# A nanobody against an HhH-GPD domain protein

A valine set among acidic residues marked the site on this target, an HhH-GPD domain-containing protein from Desulfurococcaceae. The structures and binding effects described here were all computed, and none was measured.

Target sequence: MKNTLNDVIEVLTVEYQKHLLQEDFIPLKSRELGLTPLEQLIGIILSQNTTDRNAFNALTNLIKHMSGRVTLSKLRDINVVELASVIRKAGMQMLKARTIKKLAEVLNSEEELMVLDVSELVKKLRGVKGIGPKTIDVFLANVRNIPIFPIDTHIRRVLYRLGYIRSKNEEYEVIRDKVVKDLPPEKLLTAHYILILHGRKTCKARKPLCNSCVVNNLCDKVGVVN

Starting nanobody: EVQLVESGGRLVRTGGSLRLSCAASGFTVNNYLMGWFRQAPGKEREVVAAIFPNGDKTWHADFVKGRFTISRDNAKNTVYLQMNSLKPEDTAVYYCAARDFKYGSGQWAYWGQGTQVTVSS

Predicted starting complex, target first:
């Protein structure tokens, strides 16, 4: 990579900032709709390995099924097979239903999501099978407003192709901590969404559109076959 | 500048009561998530209670539920922790904290210096 990550992010931000306002990212849409922290975390869980549209449809179905508000008591009471059916649009519905049921057991109250110290919250959420570091980081960044950097497959691909990371198999936490060190805290959440948009629209998995890439001259094009 | 000043910590007997005060300046306590934390020697700091902005909603940790009550006096810009039925395990330094809702400040960003509570048998 020929410039700093910050330089690349500034160029990409100019390119994609209006698209960011129009996107249906689950955490952004959930905040716009005034969903509770619990409902936002459930939406993030539902978004695993599926589209934002499918995850949002599943979340909406769950909220409607629970008469407009998801609570811990309702999650504890619902049968897991019934829960899986309600969230079916998200795919992997039985696995996600078990994850949500376990979350409801681990939390003593919904308020813990907002009042616990970050280290204690992370420890508690890590104890839930099906909640990994990316899901926790998305919650921390979007709901707790922590300056941290969630990494998905689009971000990993783009960072590898730029030459920012040495291997597409580098550990999640290693990549995250490098970005957190290299970017100003106030840019981390925007960088997260901008890199995802770049990966979806231009730096595509199968055929990256390098001819129209605004950071072409800054990119090492690692692993790009043309 | 934001400041939080705790007061009221002292030595009390098991079963006793104590009220801690946290006077705030540089911001309005009603607009922030306000909390009490404690840290005993050799232990990690833990949240004890919280009071949410713009209302009466409170939260208390299970280990103090029924014994401690967080409250707010907006006229004095002060947050309180009423501690009843004190136990030796409540011995700790108690900290007042405020959580800013601004982007990038999602931790408890403002802390007082702490006030020592010691519960003797």
């Amino acid at each position: 990579m020929k410039n700093t990550l910050n330089d690349v992010i500034e160029v990409l931000t100019v390119e994609y900032q209006k698209h960011l306002l129009q996107e249906d990212f689950i955490p952004l849409k959930s905040r716009e709709l005034g969903l509770t922290p619990l409902e936002q975390l459930i939406g993030i869980i539902l978004s695993q390995n599926t589209t934002d549209r499918n995850a949002f449809n599943a979340l909406t179905n769950l909220i409607k099924h629970m008469s407009g508000r998801v609570t811990l008591s309702k999650l504890r009471d619902i049968n897991v097979v019934e829960l899986a059916s309600v969230i079916r649009k998200a795919g992997m519905q039985m696995l996600k239903a078990r994850t949500i049921k376990k979350l409801a057991e681990v939390l003593n109250s919904e308020e813990e999501l907002m009042v616990l110290d970050v280290s204690e919250l992370v420890k508690k959420l890590r104890g839930v099978k099906g909640i990994g570091p990316k899901t926790i980081d998305v919650f921390l960044a979007n709901v707790r407003n922590i300056p941290i950097f969630p990494i998905d497959t689009h971000i990993r691909r783009v960072l590898y192709r730029l030459g920012y990371i040495r291997s597409k198999n580098e550990e999640y936490e290693v990549i995250r901590d490098k970005v957190v060190k290299d970017l100003p805290p106030e840019k981390l959440l925007t960088a997260h969404y901008i890199l995802i948009l770049h990966g979806r629209k231009t730096c595509k998995a199968r055929k990256p559109l390098c001819n129209s890439c605004v950071v072409n001259n800054l990119c090492d094009k690692v692993g790009v076959v043309n | 500048e934001v400041q939080l000043v705790e007061s009221g910590g002292r030595l009390v007997r098991t079963g006793g009561s104590l009220r801690l005060s946290c006077a705030a300046s540089g911001f309005t306590v009603n607009n922030y998530l306000m909390g009490w934390f404690r840290q005993a020697p050799g232990k990690e700091r833990e949240v004890v209670a919280a009071i949410f902005p713009n209302g009466d909603k409170t939260w208390h940790a299970d280990f103090v539920k029924g014994r401690f009550t967080i409250s707010r006096d907006n006229a004095k810009n002060t947050v309180y922790l009423q501690m009843n039925s004190l136990k030796p395990e409540d011995t700790a330094v108690y900290y007042c904290a405020a959580r800013d809702f601004k982007y990038g400040s999602g931790q408890w960003a403002y802390w007082g210096q702490g006030t020592q509570v010691t519960v003797s048998s």

Numbering ran sequentially along each chain, without an antibody scheme. In the starting model, that valine, target V115, was surrounded by binder V47, A50, F52, W59 and W108. On its flanks, binder K57 and R45 formed salt bridges with target E111 and D117, respectively. Each mutant was made from the running best and compared with it.

## CDR3 and the target loop at N145

The first mutation, G106->L, replaced a CDR3 glycine that grazed target R144, N145 and I146. By the score, it was far inferior to the start. No reliable pose emerged, so crowding of the target loop by leucine was only a possible explanation.

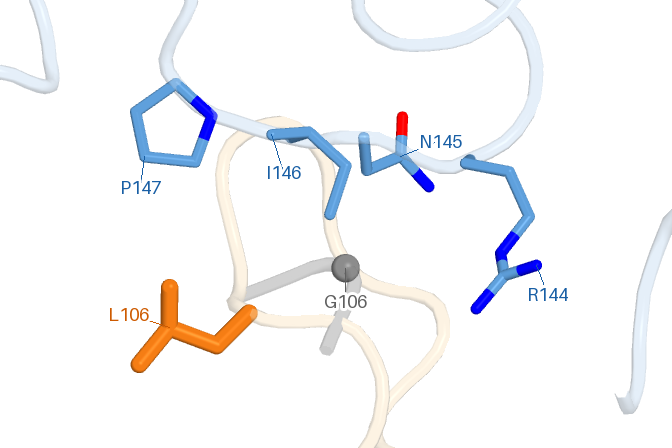
G106->L overlaid on the earlier pose near target R144, N145, I146 and P147, with the old residue gray, the new one orange and the target blue. The close-ups each come from a single predicted structure, whose polar contacts are dashed; the description keeps to bonds found in a majority of the models.

Y103->M, S105->K and G106->A came together. Binder Y103 had rested on target E186 and L189 and hydrogen-bonded to the L189 backbone, while S105 and G106 skimmed the loop. This mutant was far inferior and could not be placed with confidence, leaving the responsible mutation unknown.

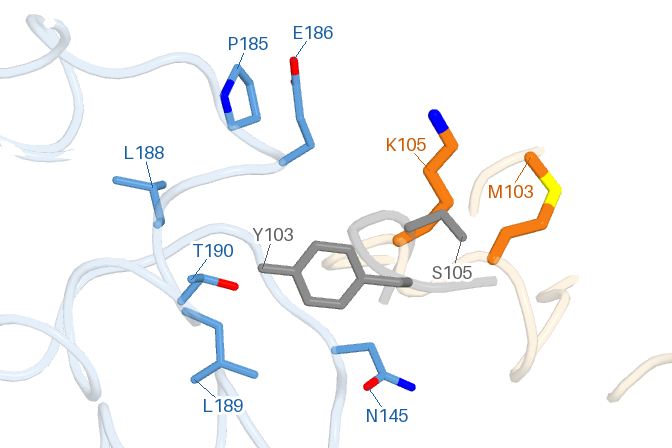
Y103->M and S105->K overlaid on the earlier pose near target N145, E186 and L189.

S105->Y enlarged a serine that only brushed target N145. The score judged it inferior. The tyrosine lay against target P147, but binder Y103 lost its packing with target E186 and L189, suggesting that the ring fitted at its neighbor's expense.

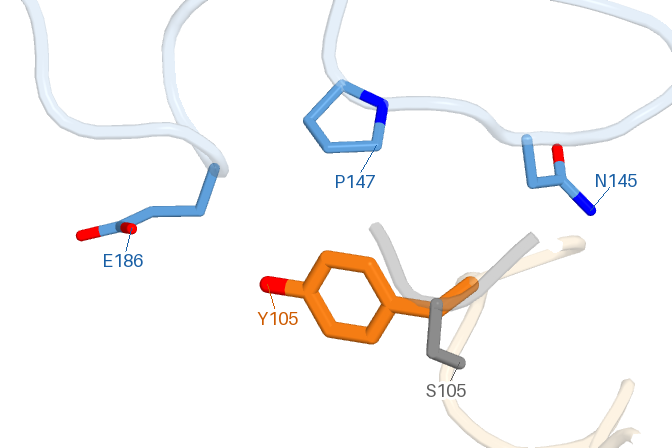
S105->Y with target N145, P147 and E186.

## CDR2 and the acidic helix

W59->Y was paired with S105->Q at that same serine. Binder W59 had covered target E111, E112 and V115 and hydrogen-bonded to S109. The pair was superior by the score and became the running best. Y59 covered the same residues, with its hydrogen bond now to target E112, whose carboxylate plausibly suited a hydroxyl. Q105 lightly touched target R144, while binder R99 and Y103 lost packing contacts. This comparison could not apportion the gain.

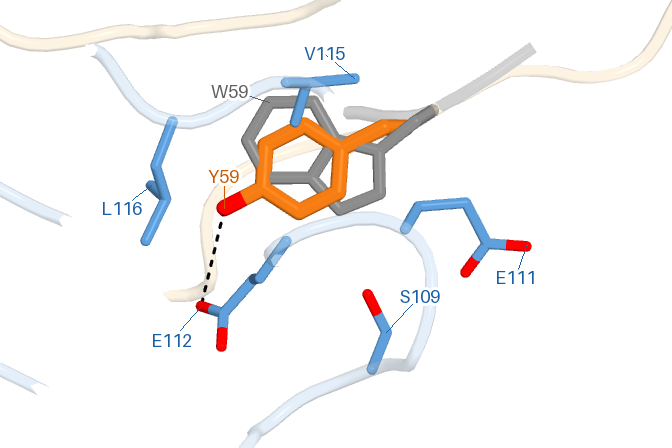
W59->Y with target S109, E111, E112, V115 and L116.

The next mutant combined K57->T, Y59->F and F101->W. Binder K57 had paired with target E111, Y59 had bonded to E112, and F101 had leaned on M114. It proved far inferior, with no dependable pose. Removing both the positive charge and the hydroxyl that faced the glutamates was a plausible cause, though the larger ring at 101 may have contributed.

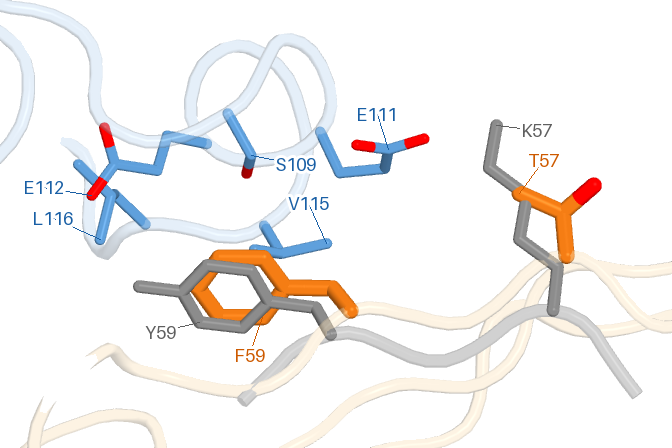
Y59->F and K57->T with target E111, E112 and V115.

A50->G, F52->N and Y59->W altered residues that all touched target V115, with F52 and Y59 also reaching E111. The result was far inferior by the score. Its placement was uncertain, but glycine and asparagine would be expected to thin the nonpolar cover over the valine.

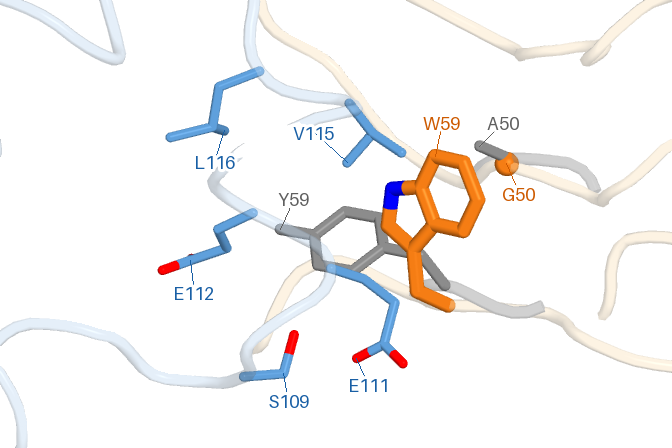
Y59->W and A50->G overlaid on the earlier pose near target E111, E112 and V115.

## Around target V115

W108->Y changed a CDR3 tryptophan that pressed against target V115 and hydrogen-bonded to its backbone. This mutant was superior and was carried forward. Tyrosine kept both interactions and added contact with target D117. In the framework, binder F37 also met D117, and the V47 backbone bonded to target E120. The smaller ring may have let this face settle closer.

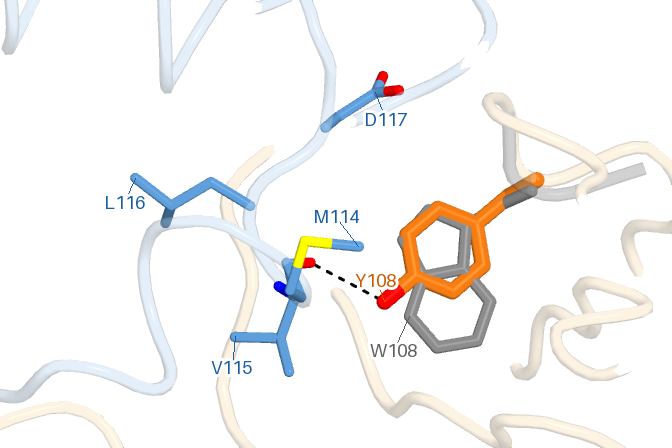
W108->Y with target M114, V115, L116 and D117.

K57->R, Y59->W and K102->P changed the partners of target E111 and E112, along with a lysine that had no steady target contact. The score rated the combination far inferior. R57 retained the salt bridge but no longer packed against E111. W59 reached target L116 and bonded to S109 in place of E112. A poorer fit to the glutamates was a reasonable inference, although no mutation was isolated.

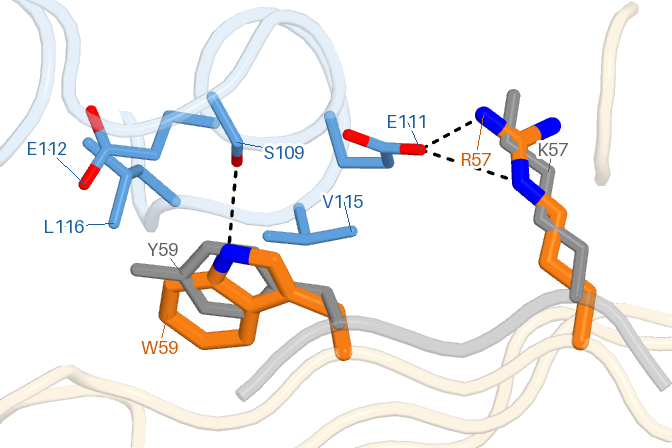
Y59->W and K57->R with target S109, E111, E112, V115 and L116.

L33->Y, Y59->L and G106->E spanned all three CDRs. Binder L33 and Y59 had both touched target V115, and the G106 backbone had hydrogen-bonded to target R144. Far inferior by the score, this mutant yielded no trustworthy pose. Crowding at the valine, loss of the bond to target E112 or a side chain at 106 could each have mattered.

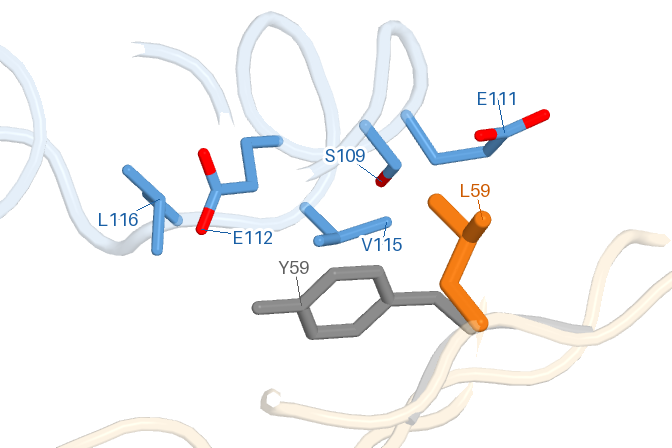
Y59->L overlaid on the earlier pose near target E111, E112 and V115.

## The rim at target M114 and E111

F101->L removed an aromatic ring that lay on target M114. The score was essentially unchanged, and the running best kept F101. Leucine made no lasting target contact, which suggested that the ring's packing had been worth little.

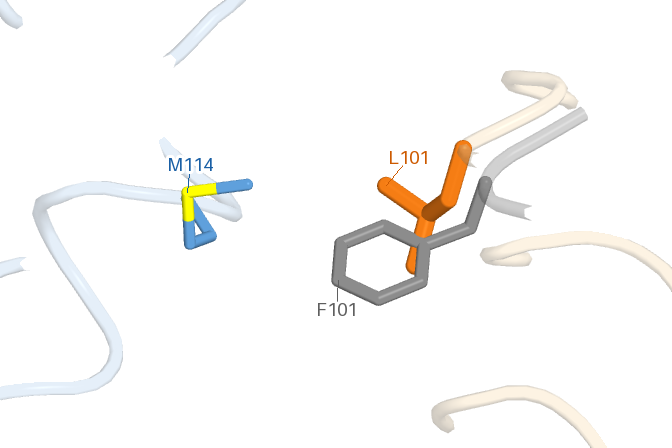
F101->L with target M114.

F101->L then returned with G55->T and K102->P, at two positions lacking steady target contact. Together they were superior by the score, and all three entered the running best. L101 and Q105 now packed against target N145, while T55 and P102 made no stable contact. Hydrogen bonds from binder Y59 to target E112 and from the binder G104 backbone to N145 disappeared. Since leucine alone had been neutral, the gain seemed to need at least one companion, perhaps proline restraining CDR3.

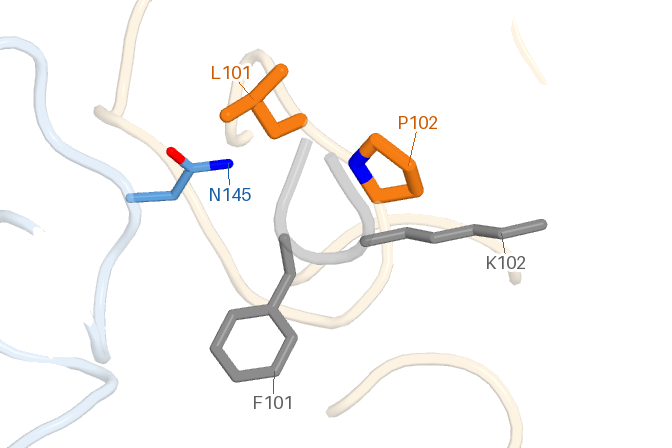
F101->L and K102->P near target N145, with the old binder overlaid on the new pose.

K57->H replaced the lysine that packed against target E111 and formed a salt bridge with it. The mutant came out about level, so K57 stayed. Histidine preserved the packing and supplied a hydrogen bond, suggesting that a close polar contact could stand in for the charge pair.

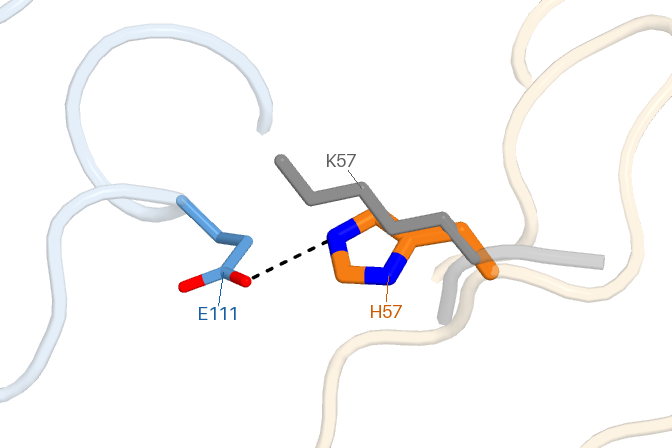
K57->H with target E111.

## Binder residues 104 to 106

Q105->S restored the original serine where glutamine had lain against target R144 and N145. This reversal was far inferior by the score. Serine only grazed those residues, and binder L101 lost its hold on N145. Glutamine apparently provided useful reach along this polar surface.

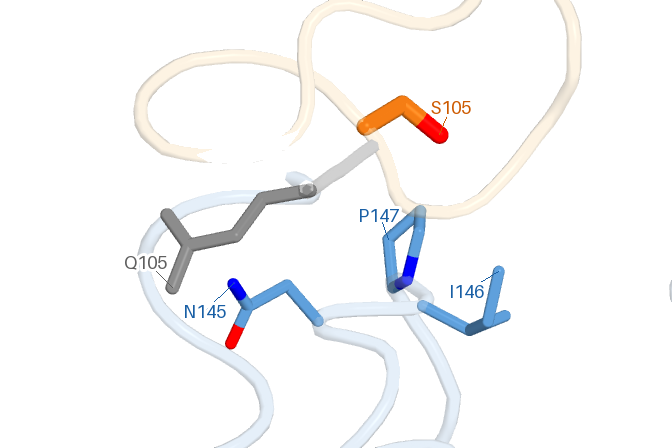
Q105->S near target N145, I146 and P147, with the old binder overlaid on the new pose.

G104->K put a long, charged side chain on a residue that scarcely met target M114. The outcome was far inferior. Although the binder G106 backbone gained hydrogen bonds to target R144 and N145, binder L101 and Q105 stopped packing against N145, as did Y108 against target D117. Lysine itself only brushed N145, so a changed loop shape was the likelier cause.

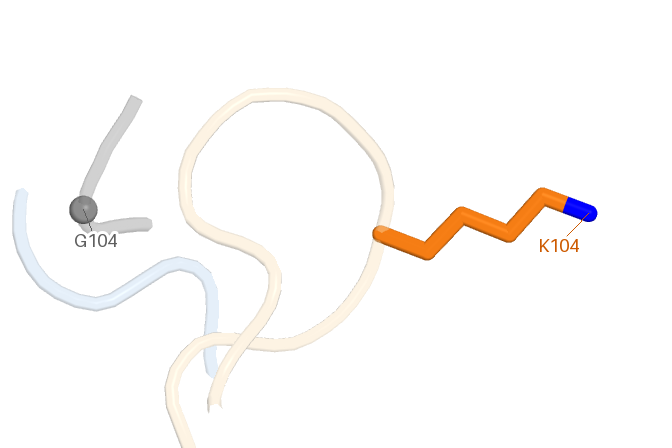
G104->K, with no target residue near enough to be drawn.

G106->E replaced the glycine whose backbone bonded to that of target R144. By the score it was far inferior, and it was discarded. Glutamate packed against target R144, N145 and I146, binder Y59 regained its bond to target E112, and Q107 reached target V118. However, the backbone bond was gone, along with the L101 and Q105 packing at N145 and the Y108 packing at D117. The added bulk probably displaced CDR3 despite the opposite charge nearby.

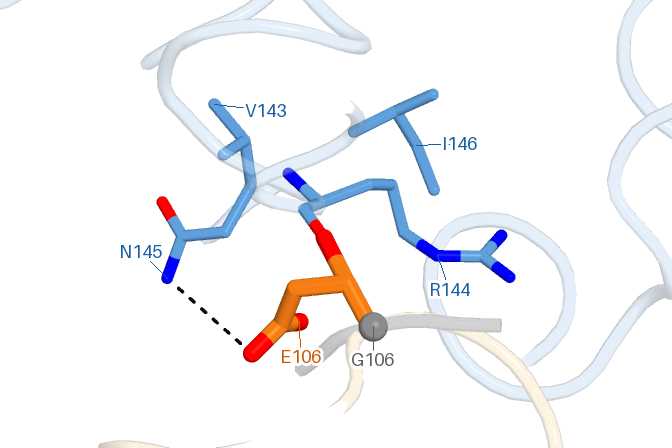
G106->E with target V143, R144, N145 and I146.

## The whole interface

The overall best carried G55->T, W59->Y, F101->L, K102->P, S105->Q and W108->Y. It was far superior to the start by the score, with a confidently predicted interface.

Final nanobody: EVQLVESGGRLVRTGGSLRLSCAASGFTVNNYLMGWFRQAPGKEREVVAAIFPNTDKTYHADFVKGRFTISRDNAKNTVYLQMNSLKPEDTAVYYCAARDLPYGQGQYAYWGQGTQVTVSS

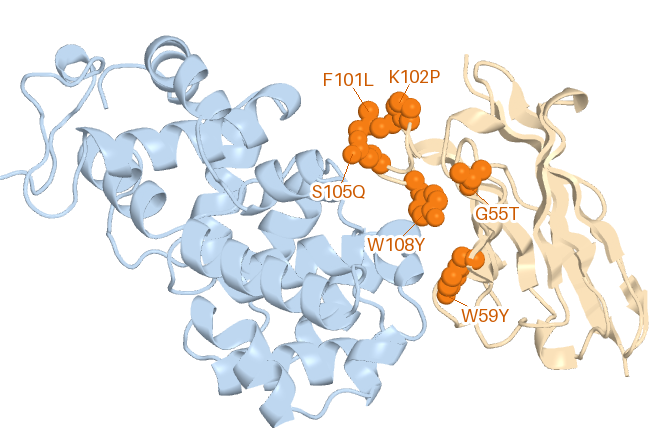
The final complex, with the target pale blue, the binder pale orange and side chains that differ from the start as orange spheres.

The predictions favored a nonpolar and aromatic enclosure for target V115, built from binder L33, A50, F52, Y59 and Y108, with F37 and Y108 against target D117. Binder R99 and Y108 bonded to the target backbone at M114 and V115. At binder position 57, lysine or histidine gave both packing and a polar contact with target E111. Tyrosine appeared preferable at 59, though it was never tested alone.

Along target R144 and N145, the predictions favored glutamine at binder position 105 between glycines at 104 and 106, with T55, L101 and P102 supported only as a group. They argued against replacing either glycine, against serine or tyrosine at 105 and, less directly, against thinning the cover over V115. New contacts tended not to help when they cost CDR3 its existing fit.